# Designing an antibody Fv against an anti-sigma factor antagonist

Target, an anti-sigma factor antagonist from Alphaproteobacteria: MGIQAVQHAVSERQGVTIVALQGDIDLECSIEARRLLLGAVEGSDRIVVDLSGVTLLDSSGVASLLEAFQAARRDGKPFVLAAVGDQAYRVLRLARLDSVFDMAGTVEAGIRQARQA

Starting Fv, numbered sequentially along the heavy (H:) and light (L:) chains: VH: QVQLQQSGAELVRAGSSVKMSCKASGYDYDYPIFNWVKQRPGQGLEWIGYIILESGLVSYNEKFKGKTTLTVDRSSSTAYMQLRSLTSEDAAVYFCAREAREERDGEDLYTVSWGQGTTLTVSS VL: DIQMTQTTSSLSASLGDRVTISCRASQDIRNRLNWYQQKPDGTVKLLIYYASKLQSGVPSRFSGSGSGTDYSLTISNLEHEDIATYFCQQTLFKRRTFGGGTKLEIK

The predicted pose of the binder on its target:
């Protein structure tokens, strides 16, 4: 199984880097998703991950998000998951990570939350 | 070890532009960050900015925002810096420095490799 | 902007000596501090990262310490090859600020 590119967009608004992910975040693309997220954490002071376009999040995708969160936390950088869809939220809740991640209902709310931290 | 090869010395007329390169070869690292650093004769190191290979994210020293443009070619692991509207104040050695992380045994191993520097001379 | 201050711009020591070079950040940098060596020919290499971790291939007589805003590089048992200028750099914030440098001379 080869490494697949993750569909994404990266932008910055009000000093917050927004990483939007699209489609399935699973084993096939998790290596690239991990690299993208870790690079964004290193290159940003505040991070919002927009999950509104994510259709599937599995354990490898969760591991990528968690690793990026841990890197951000080590450096004291806000890291917020925004617009988490029903499937992704269920996966996070079953793993008991819904109380670990900072979450916001919308990207705009995530930006406000990342700026206040 | 990653080796960084920078483009050769430049002699450029005041008012014009120059573009220099920094090519990385060697190990495959997770998310390389290419920094650019200015050193005038007898002076210290001044950080210009960086670009991240994977995302294309840039960060600039405010002093250089109107002066510089950083780009990257992901397929060749080559970073570029363009300096515009050159003056005598831009005459310096310019380094690239590549930050990279490598995960090993559950730990992030961090490294920085430096290029040899590119000397820029500005003529009037 | 984060200021990185190396108050000693130059120091002179004898072979075999132990020297300590200081670096102070204007705010907490959470141990995100690198030490670099620039040889007289202009070449630069990483010595210490994350305040205290020794880069592979760097002699163990180099060590780094500190936390918060105050950091040091210590060189034990000085050798001729240690003639260089030493720079600190913070890497916590996007603006990767350098200290002013400390030039080491051997008498």
């Amino acid at each position: 199984m080869g490494i697949q590119a993750v569909q994404h967009a990266v932008s910055e608004r009000q000093g917050v880097t927004i990483v939007a992910l699209q489609g399935d975040i699973d084993l096939e693309c998790s290596i690239e998703a991990r690299r993208l997220l870790l690079g964004a954490v290193e290159g940003s002071d505040r991070i919002v991950v927009d999950l509104s376009g994510v259709t599937l999040l599995d354990s490898s995708g969760v591991a990528s998000l968690l690793e990026a969160f841990q890197a951000a936390r080590r450096d004291g950088k806000p890291f917020v998951l925004a617009a988490v869809g029903d499937q992704a939220y269920r996966v996070l809740r079953l793993a008991r990570l819904d109380s670990v991640f900072d979450m916001a209902g919308t990207v705009e709310a995530g930006i406000r939350q990342a700026r206040q931290a | 070890q990653v080796q960084l090869q920078q483009s050769g010395a430049e002699l450029v007329r005041a008012g014009s532009s120059v573009k220099m390169s920094c090519k990385a070869s060697g190990y495959d690292y997770d998310y390389p960050i290419f920094n650019w650093v200015k050193q005038r004769p007898g002076q210290g190191l001044e950080w210009i900015g960086y670009i991240i290979l994977e995302s294309g994210l840039v960060s600039y020293n405010e002093k250089f925002k109107g002066k510089t443009t950083l780009t990257v070619d992901r397929s060749s692991s080559t970073a570029y810096m363009q300096l515009r509207s050159l003056t005598s104040e831009d005459a310096a050695v310019y380094f690239c420095a590549r930050e990279a992380r490598e995960e090993r045994d559950g730990e992030d191993l961090y490294t920085v490799s430096w290029g040899q520097g590119t000397t820029l001379t500005v003529s009037s | 902007d984060i200021q990185m201050t190396q108050t000693t711009s130059s120091l002179s020591a004898s072979l075999g000596d132990r020297v300590t070079i200081s670096c102070r950040a204007s705010q907490d940098i959470r141990n995100r501090l690198n030490w670099y060596q620039q040889k007289p020919d202009g070449t630069v290499k990483l010595l210490i990262y994350y305040a205290s971790k020794l880069q592979s291939g760097v002699p163990s007589r180099f060590s780094g310490s500190g936390s918060g805003t105050d950091y040091s590089l210590t060189i034990s048992n000085l050798e001729h090859e240690d003639i260089a200028t030493y720079f600190c750099q913070q890497t916590l914030f996007k603006r990767r600020t350098f200290g002013g440098g400390t030039k080491l001379e051997i008498k």

Every effect described here reflects how a modelled interface is rated, so both structures and outcomes are computed rather than measured.

## The heavy chain along the target's helices

What does H:Y31K/H:I33F, in CDR-H1, do to the starting design?

Prediction: The mutant ranks far worse and is discarded. H:Tyr31 lies against target Leu38 and Gly39, and H:Ile33 against Glu42, but the mutant cannot be placed reliably. Lysine may suit the nonpolar patch poorly, or phenylalanine may crowd Glu42.

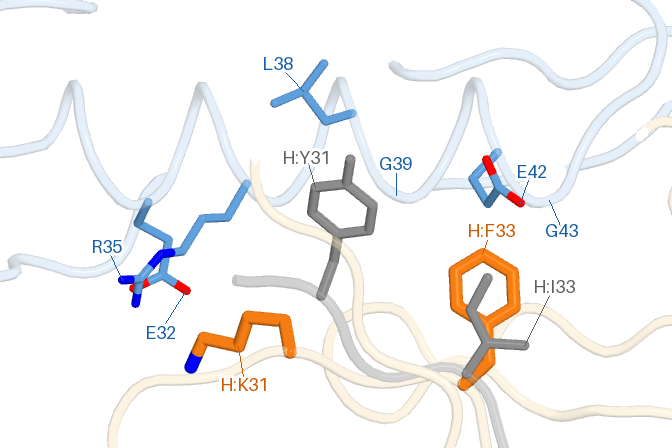
H:Y31K/H:I33F near target Leu38, Gly39 and Glu42, with old side chains gray, new ones orange and target residues blue. The close-ups each come from a single predicted structure, whose polar contacts are dashed; a bond that most other predictions lack is treated as absent in the text.

How does H:P32V/H:E103Y, in CDR-H1 and CDR-H3, compare?

Prediction: The modelled interface improves, and this mutant becomes the parent, the design on which further substitutions are made. H:Glu103 sits near the like charge of target Glu67, whereas tyrosine packs against Leu38. H:Tyr31 also gains a hydrogen bond to Glu42. Relief of repulsion is a plausible cause, though position 32, without a lasting contact before or after, could contribute by reshaping its loop.

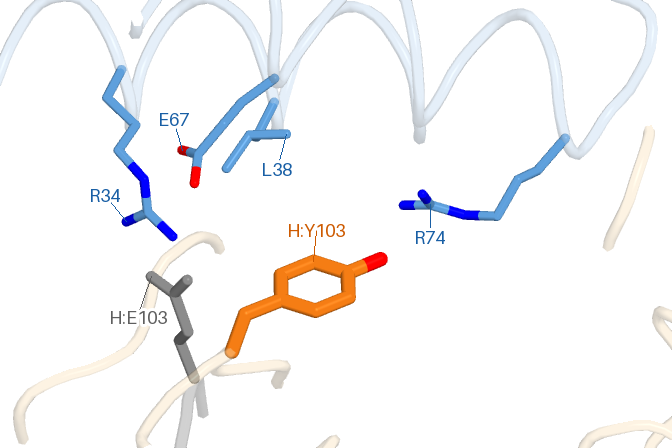
H:E103Y with target Arg34, Leu38, Glu67 and Arg74.

What follows from H:Y31F, which removes a hydroxyl from CDR-H1?

Prediction: Computed binding goes up, and the substitution is kept. Phenylalanine gives up the hydrogen bond to target Glu42 but still covers Leu38, Gly39 and Glu42. The ring's packing seems to be what counts, and the hydroxyl may not repay the cost of shedding its water.

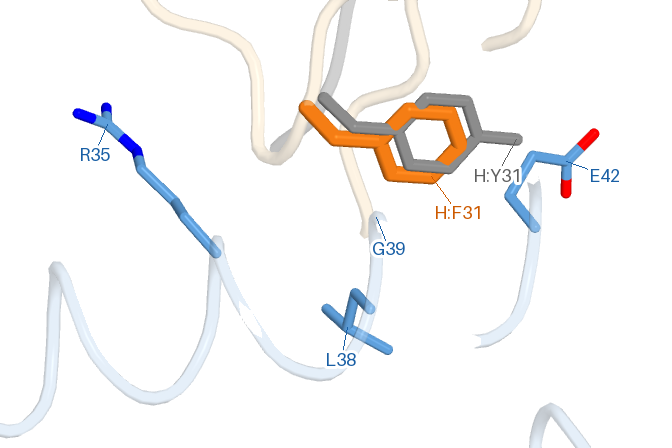
H:Y31F with target Arg35, Leu38, Gly39 and Glu42.

## Around target Glu42 and Asp75

What happens with H:R101K/L:R96E, in the third CDR of each chain?

Prediction: Computed binding drops sharply, so the parent stays. H:Arg101 only grazes target Glu42 in this parent, while L:Arg96 forms a salt bridge with it and a hydrogen bond to its backbone. The mutant has no dependable pose. Placing an acid opposite Glu42 is the likelier culprit, although neither substitution is tested alone.

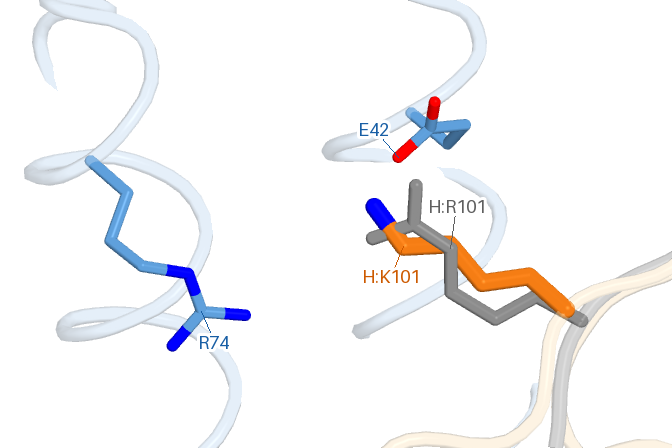
H:R101K with target Glu42 and Arg74.

And H:R101E/L:R30N, in CDR-H3 and CDR-L1?

Prediction: This pair is expected to hurt badly and is dropped. L:Arg30 hydrogen-bonds to the backbone of target Arg74 and Asp75 and rests against Asp75. Asparagine may be too short for that, while H:Glu101 could repel Glu42. The mutant's placement is too uncertain to tell.

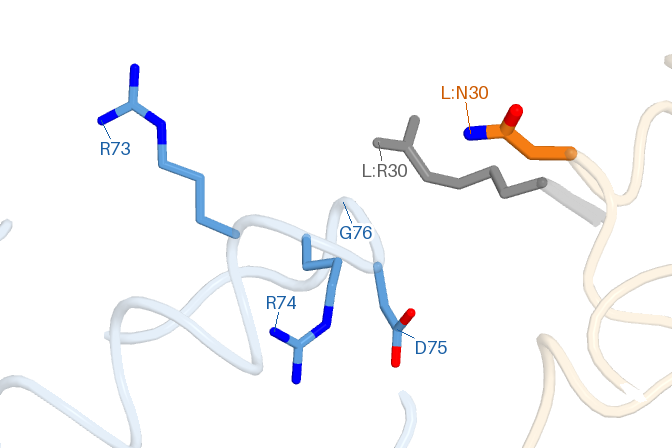
L:R30N, laid onto the parent's pose, with target Arg73, Arg74, Asp75 and Gly76.

How does the Fv respond to H:I33T/L:L92S, in CDR-H1 and CDR-L3?

Prediction: It ranks far below the parent, which is retained. H:Ile33 packs against target Glu42, and L:Leu92 against Asp75, with its backbone hydrogen-bonded to Lys77. No trustworthy pose emerges for the mutant. Both replacements are smaller and more polar, so lost packing at either site could be responsible.

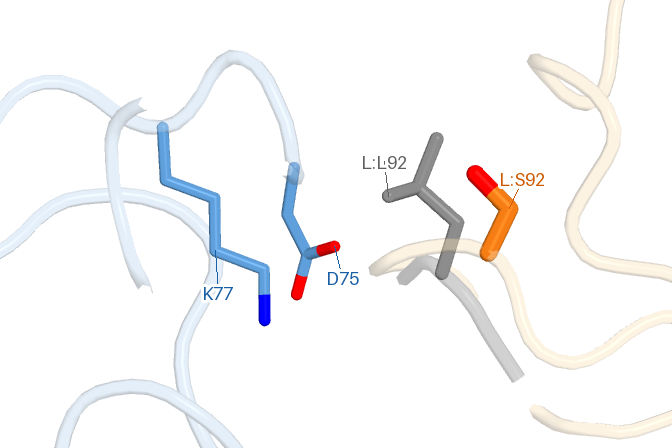
L:L92S with target Asp75 and Lys77.

What is the effect of H:E99L, at the base of CDR-H3?

Prediction: The substitution is computed to be favorable and joins the parent. H:Glu99 lies close to target Glu42, acid against acid. Leucine makes only slight contact there, which suggests that the benefit lies in removing the charge. Elsewhere, H:Asp28 gains a salt bridge to target Arg35.

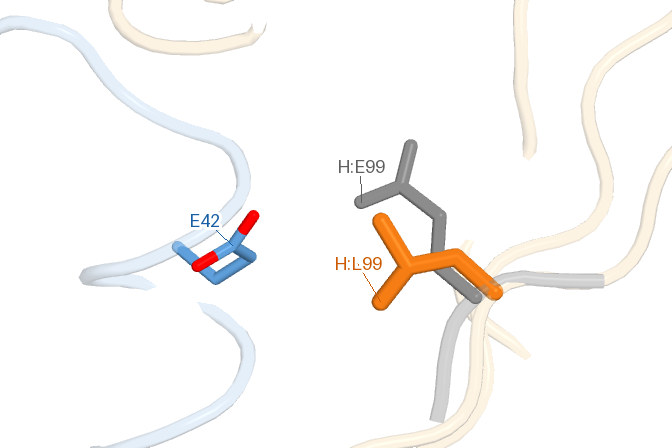
H:E99L with target Glu42.

Where does H:D108E/L:L92V, in CDR-H3 and CDR-L3, leave the design?

Prediction: The modelled interface deteriorates greatly, and the pair is set aside. Neither acid at H:108 holds a steady contact. L:Val92 loses leucine's packing against target Asp75 and merely brushes Lys77. L:Arg30 also loses its packing on Asp75 and its bond to the Arg74 backbone, and the H:Asp28 bridge to Arg35 disappears. The shorter valine may loosen this edge, but H:Glu108 could share the blame.

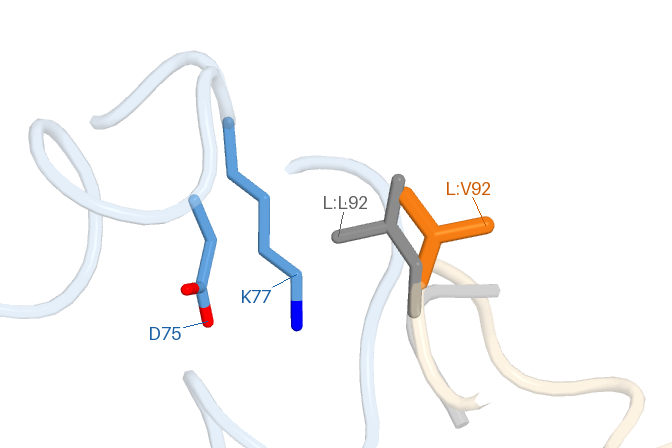
L:L92V with target Asp75 and Lys77.

## CDR-H3 and CDR-H2

What does the single CDR-H3 substitution H:D108W do?

Prediction: It is computed to be strongly unfavorable and is not kept. Neither residue touches the target consistently, yet H:Arg101 loses a salt bridge to target Glu42 and H:Tyr103 leaves Leu38. The effect appears indirect, perhaps because the bulky indole alters the loop's shape.

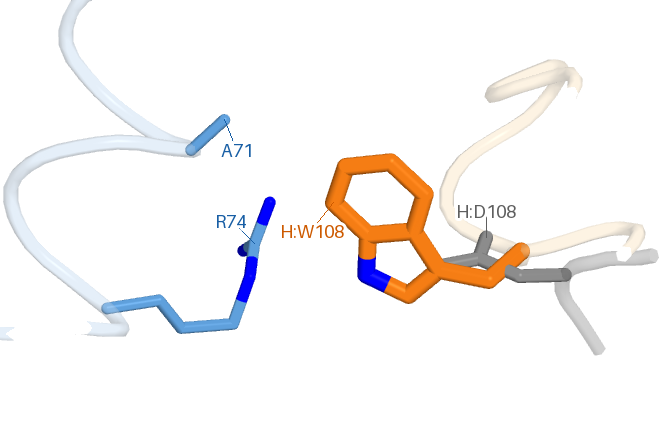
H:D108W with target Ala71 and Arg74.

How does H:Y103F fare, in the same loop?

Prediction: Computed binding is about level, and the parent keeps tyrosine. H:Tyr103 packs against target Leu38 and Ala71, while phenylalanine retains only Leu38. Neither the hydroxyl nor the Ala71 contact appears to add much.

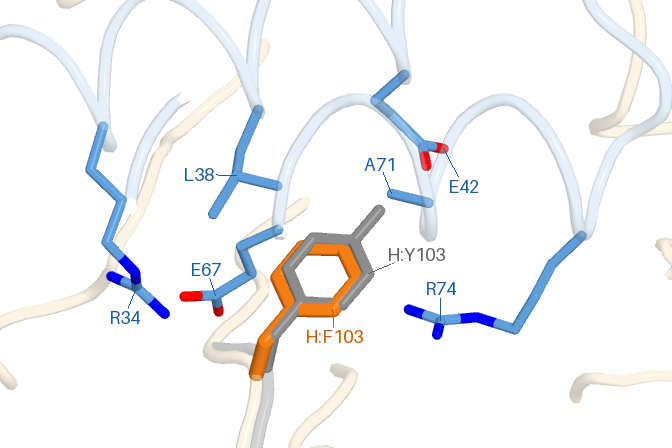
H:Y103F with target Arg34, Leu38, Glu42, Glu67, Ala71 and Arg74.

What about H:E54P, in CDR-H2?

Prediction: The mutant ranks about the same, so the parent stands. H:Glu54 skims target His8 and Leu36, whereas proline sits against Glu32, Arg35 and Leu36, and H:Ile52 gains contact with Gly39. However, H:Ser55 leaves Val10, and framework H:Arg74 loses its salt bridge to Glu32. These gains and losses may cancel.

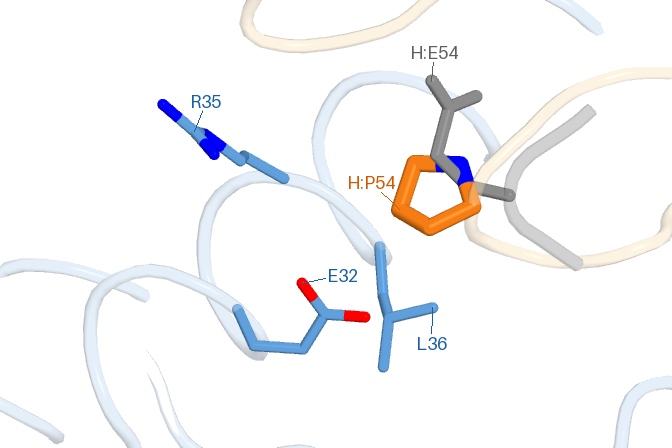
H:E54P with target Glu32, Arg35 and Leu36.

## The light-chain loops and their heavy-chain partners

What comes of H:Y110I/L:L92V, in CDR-H3 and CDR-L3?

Prediction: Computed binding falls steeply, and neither substitution is carried forward. H:110 makes no stable contact either way, while L:Val92 only brushes target Asp75 and Lys77. L:Arg30 loses its bond to the Asp75 backbone and H:Tyr103 comes off Leu38, although H:Ile52 reaches Gly39 and H:Asp108 pairs with target Arg74. A recurring loss with valine suggests that leucine's reach matters, without isolating it.

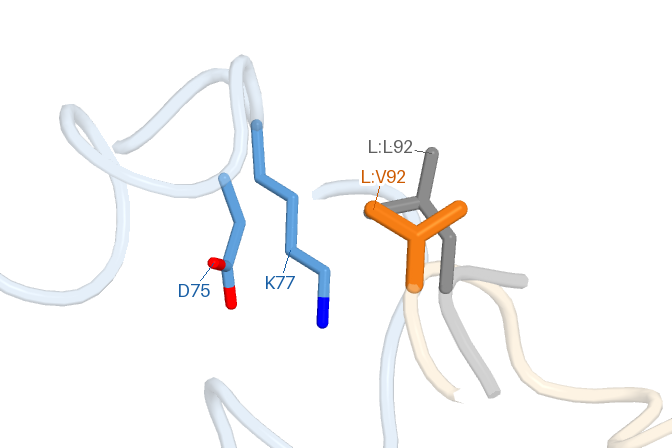
L:L92V, from the mutant that includes H:Y110I, with target Asp75 and Lys77.

How does H:F31Y/L:K94N, in CDR-H1 and CDR-L3, turn out?

Prediction: It ranks much worse and is rejected. H:Tyr31 keeps the ring's packing and restores the hydrogen bond to target Glu42. L:Asn94 keeps lysine's contacts with Asp45 but loses the salt bridge to Glu12, and L:Arg32 loses its bridge to Glu42. Tyrosine ranked below phenylalanine earlier, so the lost positive charge may be only part of the cause.

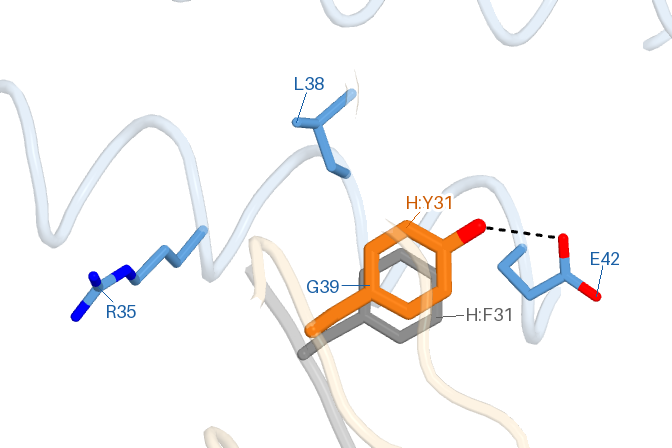
H:F31Y with target Arg35, Leu38, Gly39 and Glu42.

What happens when H:Y50T/H:L53R alters CDR-H2?

Prediction: The pair is expected to help and gives a new parent. H:Tyr50 lies against target Gly43 and hydrogen-bonds to its backbone. Threonine has no steady contact, nor does either residue at H:53. Meanwhile H:Ile52 settles on Gly39, and H:Glu54 on Arg35 and Leu36. The loop may seat better without the large ring, but neither substitution can be credited alone.

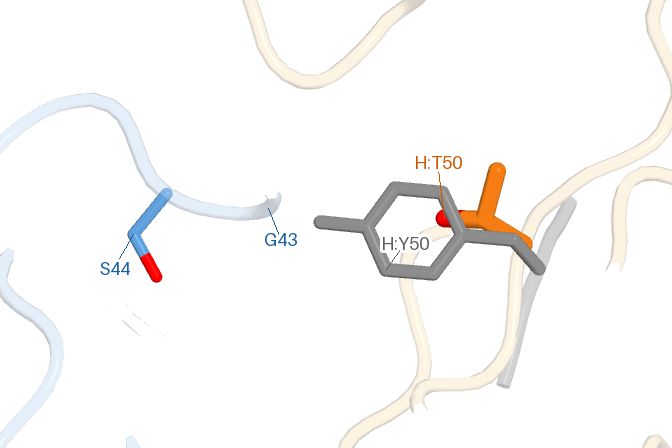
H:Y50T with target Gly43 and Ser44.

What does L:R32F, in CDR-L1, change?

Prediction: The modelled interface deteriorates, so arginine stays. L:Arg32 forms salt bridges with target Glu42 and Asp75, despite the nearby positive charge of Lys77. Phenylalanine keeps only the packing against Asp75. L:Arg30 also loses contacts with Arg74 and Asp75, and H:Tyr103 its backbone bond to Arg34. A neutral ring apparently cannot replace a cation between these acids.

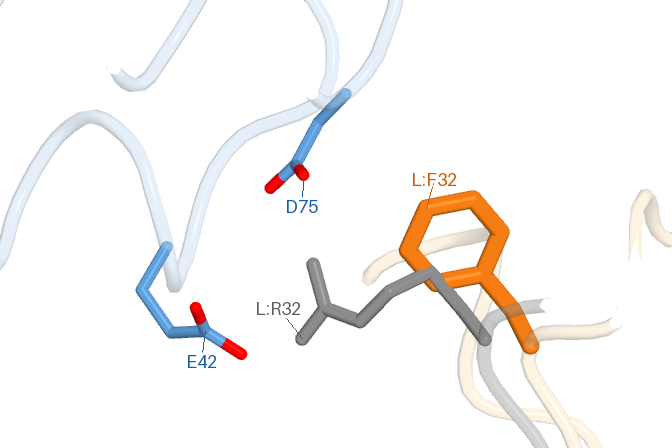
L:R32F with target Glu42 and Asp75.

How does H:Y103N/L:Y50Q, in CDR-H3 and CDR-L2, compare with the parent?

Prediction: The ranking hardly moves, and the parent is kept. H:Tyr103 packs against target Leu38 and Ala71 and bonds to Arg34 through its backbone, while asparagine offers only a hydrogen bond to Arg34. L:50 has no lasting contact in either form. H:Asp30 and H:Arg101 move onto Leu38, the latter nearing the like charge of Arg34, while H:Ile52 and H:Glu54 lose their packing. A ring at H:103 thus looks replaceable, at least in this pairing.

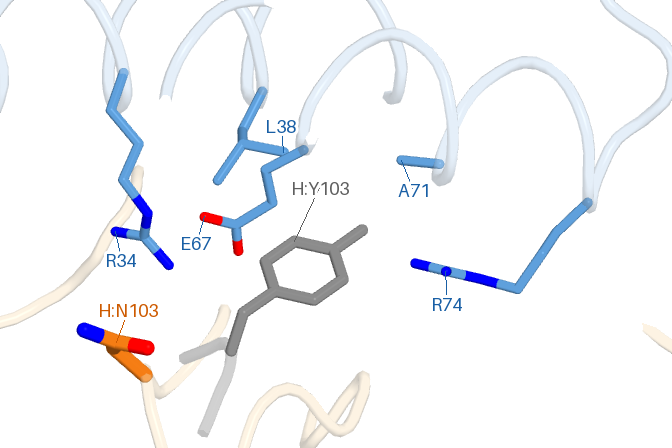
H:Y103N with target Arg34, Leu38, Glu67, Ala71 and Arg74.

## The whole interface and what the target wants

The best design carries H:Y31F/H:P32V/H:Y50T/H:L53R/H:E99L/H:E103Y, with the light chain unchanged. It ranks far better than the start, and its interface is predicted with confidence.

Final sequence: VH: QVQLQQSGAELVRAGSSVKMSCKASGYDYDFVIFNWVKQRPGQGLEWIGTIIRESGLVSYNEKFKGKTTLTVDRSSSTAYMQLRSLTSEDAAVYFCARLAREYRDGEDLYTVSWGQGTTLTVSS VL: DIQMTQTTSSLSASLGDRVTISCRASQDIRNRLNWYQQKPDGTVKLLIYYASKLQSGVPSRFSGSGSGTDYSLTISNLEHEDIATYFCQQTLFKRRTFGGGTKLEIK

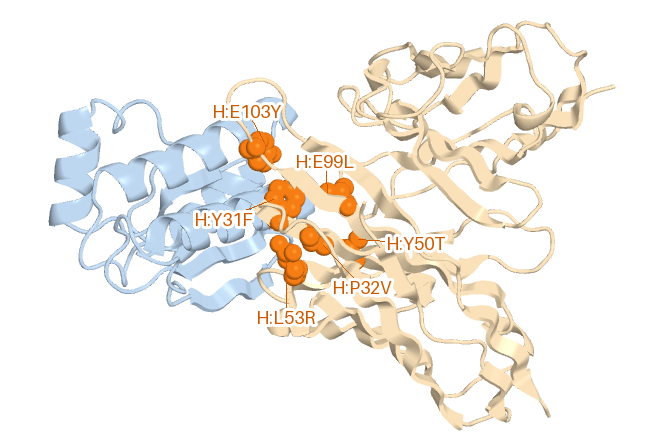
The final complex, with the target pale blue, the binder pale orange and side chains that differ from the start as orange spheres.

The predictions favor positive side chains facing the target's acids. L:Arg32, L:Arg96 and H:Arg101 pair with Glu42, L:Arg32 also reaches Asp75, and L:Lys94 pairs with Glu12. L:Arg30 and L:Leu92 hold the edge around Asp75, where long side chains seem preferred. The evidence is clearest for L:Arg32, since the others change only in pairs.

On the helix bearing target Leu38 and Gly39, the predictions favor nonpolar packing, with phenylalanine over tyrosine at H:31 and isoleucine retained at H:33 and H:52. H:Asp28 and H:Asp30 complement the neighboring Arg34 and Arg35, and H:Ser55 and H:Leu57 cover Val10, though none of these is varied. Neutral residues appear to suit H:99 and H:103, while H:54 accepts either glutamate or proline.

The predictions argue against acids near target Glu42 or Glu67, removing the cations that meet its acids, shortening L:Leu92, and adding bulk at H:108, which can matter even without a steady contact of its own.